Biochemist: The target is a 4-fold beta flower domain-containing protein from Methylobacterium.

Target sequence: MIELFDREGREAAFCRDGHSVYLWDGTPAAYIDGDAVYAYSGRLIGWTRDGWISDEAGGRLLFEFDAVGGPEKPRRQTKTTAGPRGTKPAKGTPEPVSPRPAPSRAWSDRSFAELV

Starting nanobody, numbered sequentially along the chain: AVQLQASGGGFVQPGGSLRLSCAASGFTFSNAQRGWFRQAPGKEREFVSAISSSGGTTYYADSVKGRFTISRDNSKNTVYLQMNSLRAEDTATYYCAARFWNISEPWKEPRYSYWGQGTQVTVSS

The two are predicted to dock like this:
Amino acid sequence: MIELFDREGREAAFCRDGHSVYLWDGTPAAYIDGDAVYAYSGRLIGWTRDGWISDEAGGRLLFEFDAVGGPEKPRRQTKTTAGPRGTKPAKGTPEPVSPRPAPSRAWSDRSFAELV
Amino acid sequence: AVQLQASGGGFVQPGGSLRLSCAASGFTFSNAQRGWFRQAPGKEREFVSAISSSGGTTYYADSVKGRFTISRDNSKNTVYLQMNSLRAEDTATYYCAARFWNISEPWKEPRYSYWGQGTQVTVSS
């Protein structure tokens, strides 16, 4: 299981199969196709890069333990048990993929939960 | 469970060729970065080659550049290592490895979460 942490070091999401991203409570949140991250509506959220999930502008949203590059990683907070995976909704029509932005060294000004 | 199965090893004379395969099961690894490492008896395991999830970026150790080619077929969940112009120093157990999503420095062992059992390659007269 890949655990994904927010800018405050809180457990925000997880992924067990490399494709399906869940919020920490087990709510289906996003899916990954290639390097692109989509909401289930089909809207492009952003990209995977170097252990990060980034928004469309390249701002960092979430990181895994081994993430490299990007902003300074905060201390990870007290672990809790991830919630049970909910049923994934049907995928909407994916947006066309725009050119990938240059990577930002900054956090996104939005949260992952706002974008799903 | 996720399993990586390396195959295609064997005995070959110097100058010969072999093709290694590494099939994944348990999950589809189309988002995975894949790698090959090798270990000769009495030596530390060393990086050989890696390929990005799309196949668009490849990496090679200096010792194998120009002789080895990594490729992937995502429809078969398999990565390949074509080894040409084999030399005695290529004798080793070859291990395939994988992780979800691409990451920098794919030559480092700790980057990889999943490892195969290995396949033996012996290059001898």

Structural biologist: Every structure and effect on binding here is predicted by computation, not measured.

Biochemist: Tell me if Ser104Lys + Arg111Gln compromises binding.

Structural biologist: Yes, predicted binding is weaker. In the nanobody's CDR3, Ser104 hydrogen-bonds to target Asp50, while Arg111 only grazes target Asp66 and Val68. The variant has no reliable pose, and neither mutation can be blamed individually. The start remains the working design.

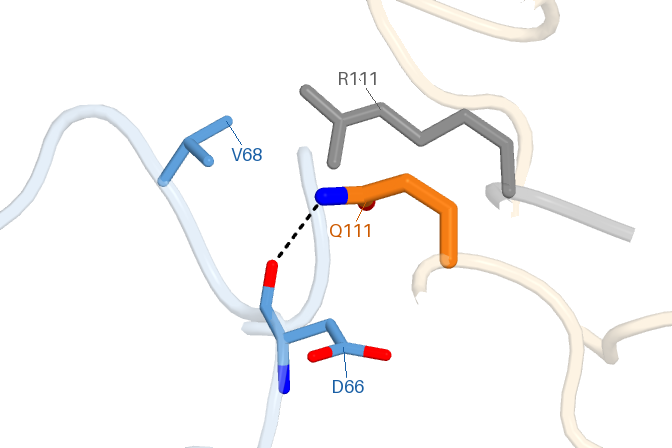
Arg111Gln is shown with the old side chain gray, the new one orange, and target Asp66 and Val68 blue. Here and below, any dashes link polar atoms that lie close in one sampled model; a bond that most other predictions lack is treated as absent in the text.

Biochemist: Does Trp101Thr improve binding to the target?

Structural biologist: No, it is predicted to bind worse. Trp101, in CDR3, rests against target strand residues Ile2, Leu4, Cys15, Ile32 and Thr48, and hydrogen-bonds to the target's Gly18 backbone. The variant cannot be placed confidently; threonine is probably too small to cover that largely hydrophobic patch.

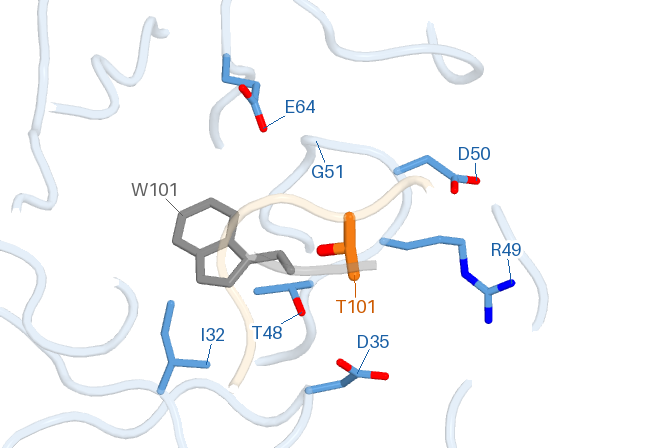
Trp101Thr is shown with target residues including Ile32, Thr48 and Glu64.

Biochemist: Is Asn31Met + Trp101Tyr better, worse or the same as the working design?

Structural biologist: Worse, in the prediction, with no dependable pose. Asn31, in CDR1, hydrogen-bonds to target His19 and the target backbone at Gly18, Ile32 and Gly34. Methionine lacks the amide for that, and tyrosine offers less ring surface than tryptophan. Either could be responsible.

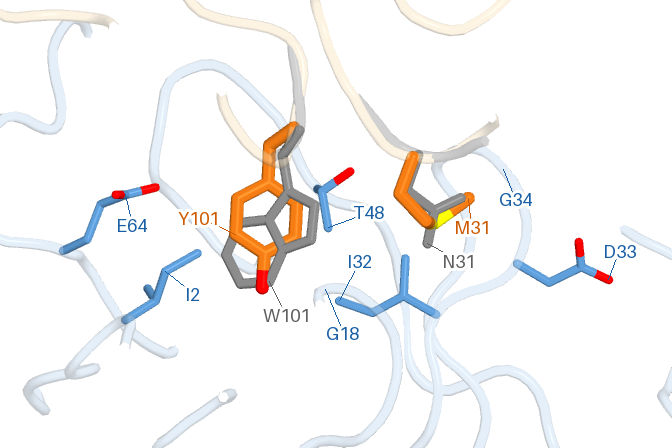
Asn31Met + Trp101Tyr is shown with target residues including Ile2, Gly18, Ile32 and Gly34.

Biochemist: Does Arg111Lys compromise binding?

Structural biologist: Yes, modelled binding suffers. Lysine keeps the positive charge, yet the pose becomes uncertain. Arginine's glancing contact with target Asp66 and Val68 doesn't explain the loss.

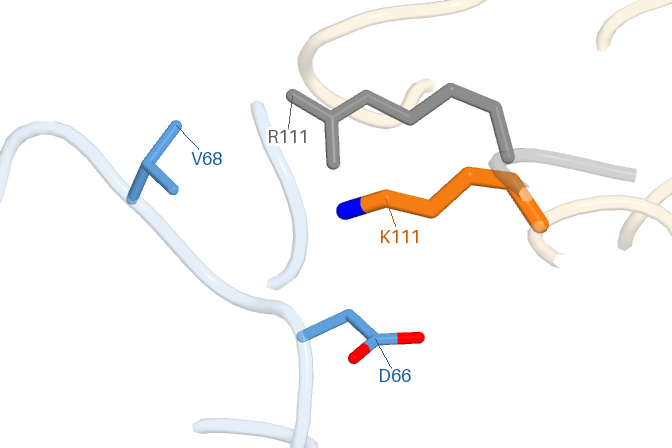
Arg111Lys is shown with target Asp66 and Val68.

Biochemist: Does Gly55Asp improve binding?

Structural biologist: Yes, the predicted gain is large, and this becomes the working design. Neither residue at this CDR2 position makes lasting contact with the target. Elsewhere, binder Ser54 now meets target Gly34, Trp101 leans on target Gly18, and Arg111 forms a salt bridge with target Asp50. Replacing flexible glycine may steady the loop, but direct contacts offer no explanation.

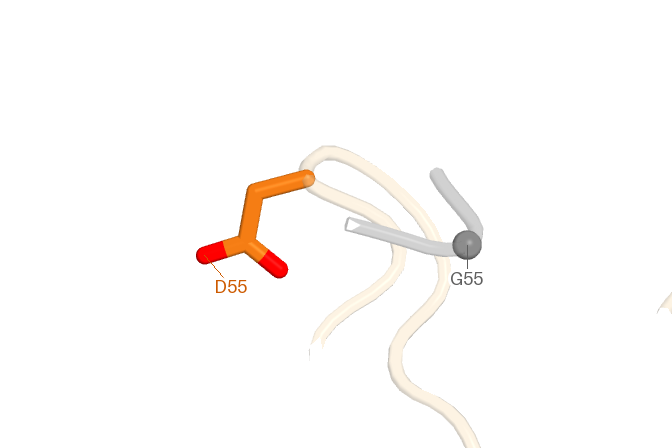
Gly55Asp is shown with the old binder laid onto the new pose and no target residue close enough to draw.

Biochemist: How does Ser104Asp + Arg111Lys compare with that working design?

Structural biologist: It is predicted to bind better, so both mutations carry forward. Asp104 gives up serine's side-chain hydrogen bond to target Asp50, keeps the backbone one, and gains salt bridges to target Arg49 and Arg100. These plausibly outweigh the repulsion from Asp50. Lys111 retains the salt bridge to target Asp50, loses that to Asp66, and lies against target Val68. Binder Phe27 also gains contacts, while Asn31 loses some hydrogen bonds. This comparison alone cannot divide the credit.

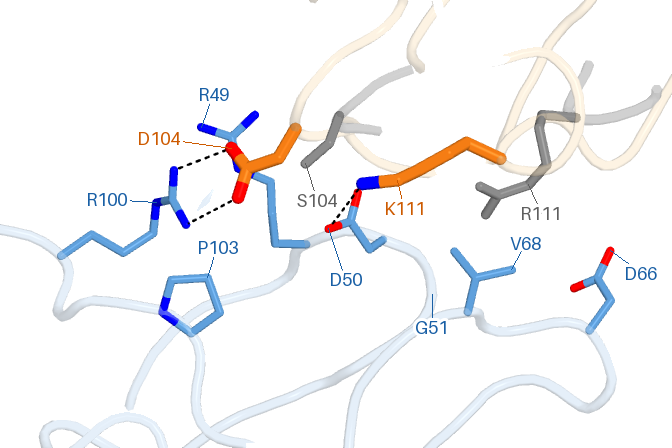
Ser104Asp + Arg111Lys is shown with target residues including Arg49, Asp50, Val68 and Arg100.

Biochemist: Tell me if Asn31Asp + Ile103Val compromises binding.

Structural biologist: Yes, severely, according to the prediction, and no trustworthy pose emerges. Asn31 hydrogen-bonds to the target backbone at Gly18 and Gly34. Aspartate lacks its donor group and adds a charge that backbone carbonyls would disfavor. Ile103, in CDR3, bonds to target Arg49 through its own backbone, which valine could also do. I suspect Asp31, though the pair doesn't isolate it.

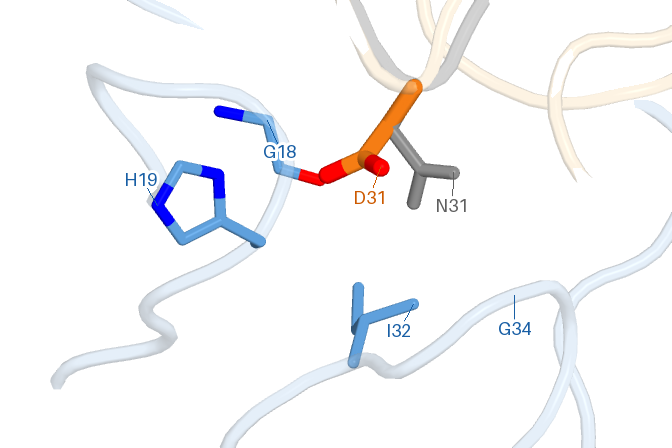
Asn31Asp is shown with target Gly18, His19, Ile32 and Gly34.

Biochemist: Does Lys111Arg improve binding?

Structural biologist: No, computed binding is worse. Arginine bridges to target Asp50 and Asp66, but lysine's contact with target Val68 disappears, and binder Phe27 loses touch with target Ile2, Arg16 and Gly18. An extra salt bridge need not improve the whole interface. Lysine stays, though its poorer showing in the starting design suggests the preference depends on the other mutations.

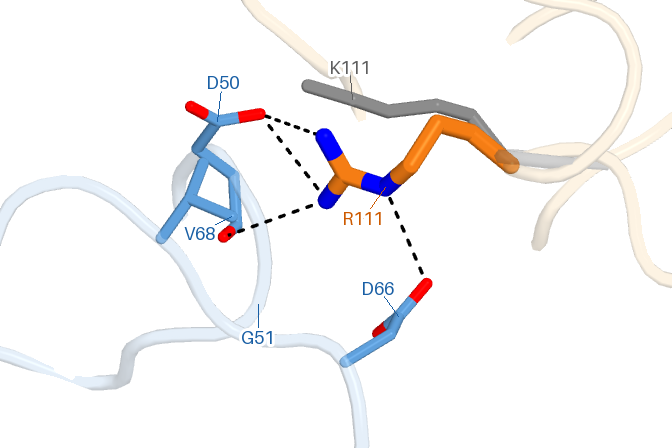
Lys111Arg is shown with target Asp50, Gly51, Asp66 and Val68, the old binder laid onto the new pose.

Biochemist: Is Ile103Val alone better, worse or the same?

Structural biologist: About the same in predicted binding, so the working design keeps isoleucine. Valine preserves the backbone hydrogen bond to target Arg49 and adds contact with target Asp50. That tolerance points to Asn31Asp as the likely problem in the earlier pair.

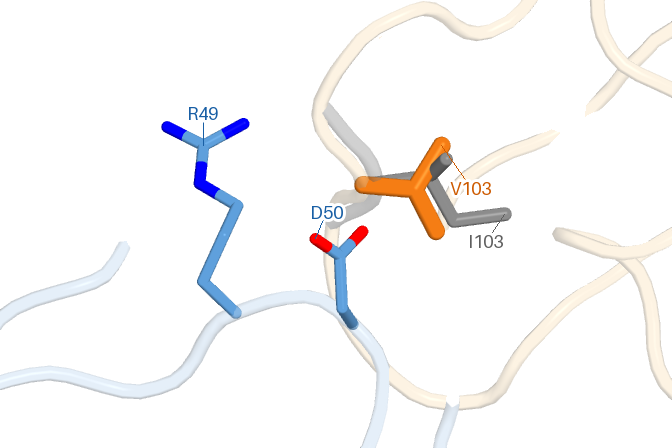
Ile103Val is shown with target Arg49 and Asp50.

Biochemist: Does Ser54Gln + Arg99Ser compromise binding?

Structural biologist: Yes, it is expected to bind far worse. Ser54, in CDR2, sits against target Gly34. Arg99, in CDR3, forms salt bridges with target Glu64 and Asp66 and hydrogen-bonds to the latter's backbone. Serine has neither arginine's reach nor its charge, and glutamine might crowd Gly34. The pose is unresolved, and the effects cannot be separated.

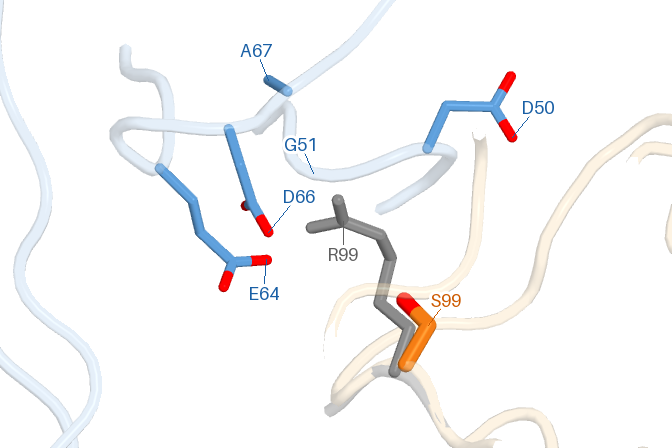
Arg99Ser is shown with target residues including Asp50, Glu64 and Asp66, the variant laid onto the earlier design's pose.

Biochemist: Does Phe27Trp + Ser54Met improve binding?

Structural biologist: No, it weakens modelled binding. Phe27, in CDR1, lies against target Ile2, Arg16, Asp17 and Gly18, whereas tryptophan finds no stable contact. Met54 touches target Asp35 instead of Gly34. Binder Asn31 and Asn102 also lose their hydrogen bonds to target Gly34 and Asp35, respectively. Extra bulk at either position may disturb the fit.

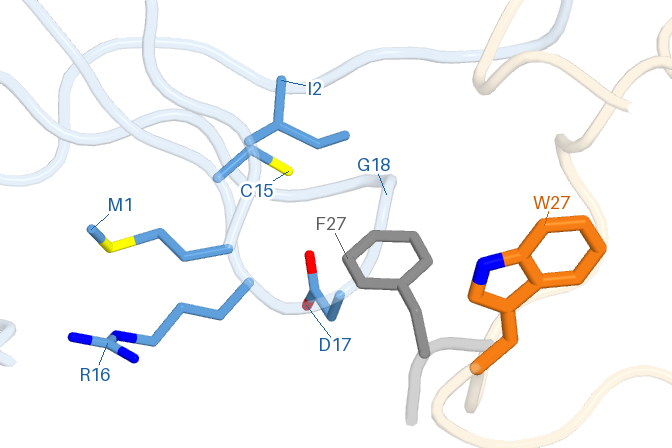
Phe27Trp is shown with target residues including Ile2, Arg16, Asp17 and Gly18.

Biochemist: Is Asn102Asp + Ser113Arg better, worse or the same as the working design?

Structural biologist: Far worse, by prediction. Both sit in CDR3. Asp102 keeps the backbone pairing with target Asp50 but loses asparagine's hydrogen bond to target Asp35 and its contact with target Arg49. Arg113 replaces a hydrogen bond to target Asp66 with a salt bridge. Repulsion between Asp102 and target Asp35 is a plausible cause, though the bulky arginine could contribute.

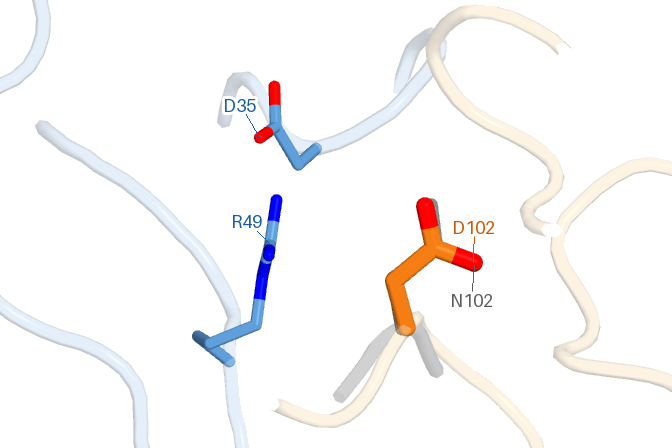
Asn102Asp is shown with target Asp35 and Arg49.

Biochemist: Tell me if Trp101Tyr alone compromises binding.

Structural biologist: Yes, predicted binding falls sharply. Tryptophan covers the target's hydrophobic patch, now including Ile53, while bonding to the target's Gly18 backbone. Tyrosine yields no convincing pose. Since threonine also fares poorly, the site seems to need the size and hydrogen-bond geometry of the indole ring.

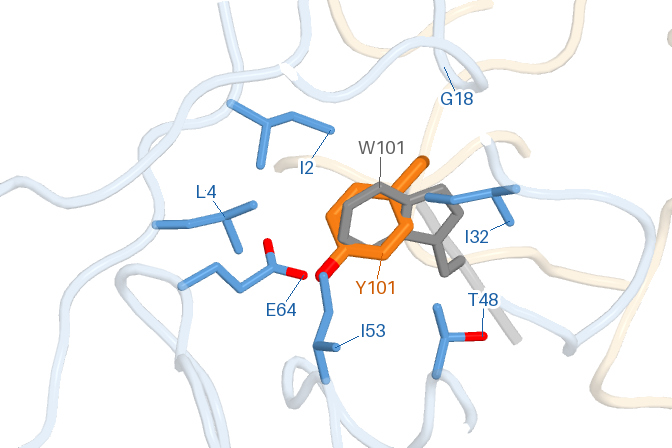
Trp101Tyr is shown with target residues including Ile2, Leu4, Gly18, Ile32 and Ile53.

Biochemist: Does Asp104Thr improve binding?

Structural biologist: No, computed binding is much worse. Threonine hydrogen-bonds to target Asp50 and still touches target Arg49, but the salt bridges to target Arg49 and Arg100 vanish. Binder Asn31 and Asn102 lose hydrogen bonds too. Pairing with those arginines appears to matter more than relieving the repulsion from Asp50.

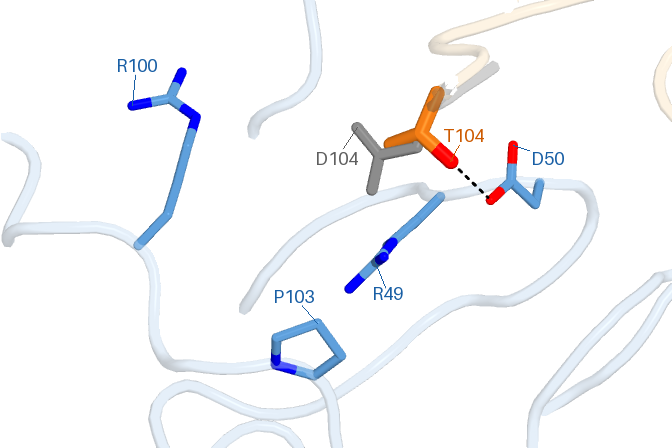
Asp104Thr is shown with target Arg49, Asp50, Arg100 and Pro103.

Biochemist: Is Asn31Gln better, worse or the same?

Structural biologist: Much worse in the prediction. Glutamine hydrogen-bonds to target His19 but loses asparagine's bonds to the target backbone at Gly18 and Gly34. The extra methylene probably carries the amide out of position.

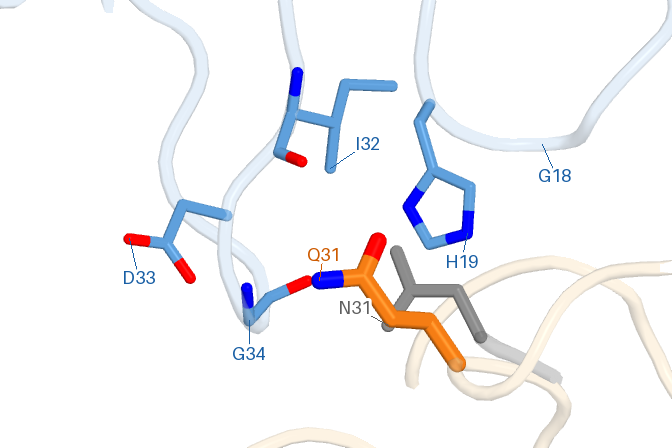
Asn31Gln is shown with target residues including Gly18, His19 and Gly34.

Biochemist: Which design ranks best overall?

Structural biologist: The one carrying Gly55Asp + Ser104Asp + Arg111Lys. It is predicted to bind far better than the start, with a confidently modelled interface.

Final sequence: AVQLQASGGGFVQPGGSLRLSCAASGFTFSNAQRGWFRQAPGKEREFVSAISSSDGTTYYADSVKGRFTISRDNSKNTVYLQMNSLRAEDTATYYCAARFWNIDEPWKEPKYSYWGQGTQVTVSS

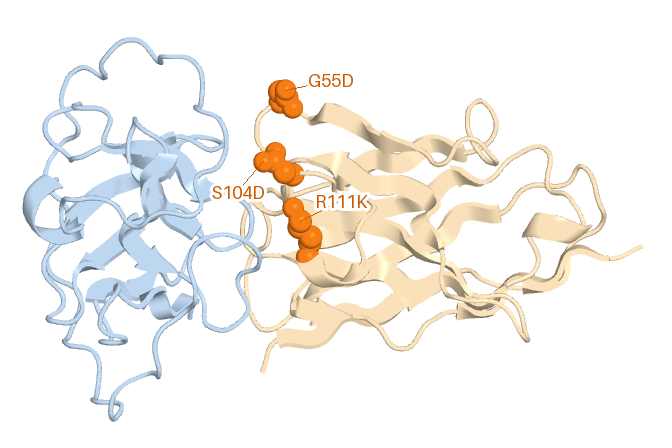
The whole final complex is shown with the target pale blue, the binder pale orange, and side chains that differ from the start as orange spheres.

Biochemist: What does this target want from a binder?

Structural biologist: The predictions favor tryptophan at binder position 101 for the hydrophobic strand patch, and asparagine at 31, whose short, neutral amide fits the target backbone. They favor aspartate at 104, facing target Arg49 and Arg100, and at 55, where the benefit seems indirect. With those aspartates present, lysine is preferred at 111, beside target Asp50. Position 103 accepts isoleucine or valine.

Less certainly, because the evidence comes from paired mutations, they favor keeping binder Arg99 against target Glu64 and Asp66, neutral Asn102 beside target Asp35, Phe27 against the target's loop around Asp17, and small Ser54 by target Gly34. They argue against shrinking Trp101, lengthening or charging Asn31, removing the charge at 99 or 104, making 102 acidic, and adding bulk at 27 or 54.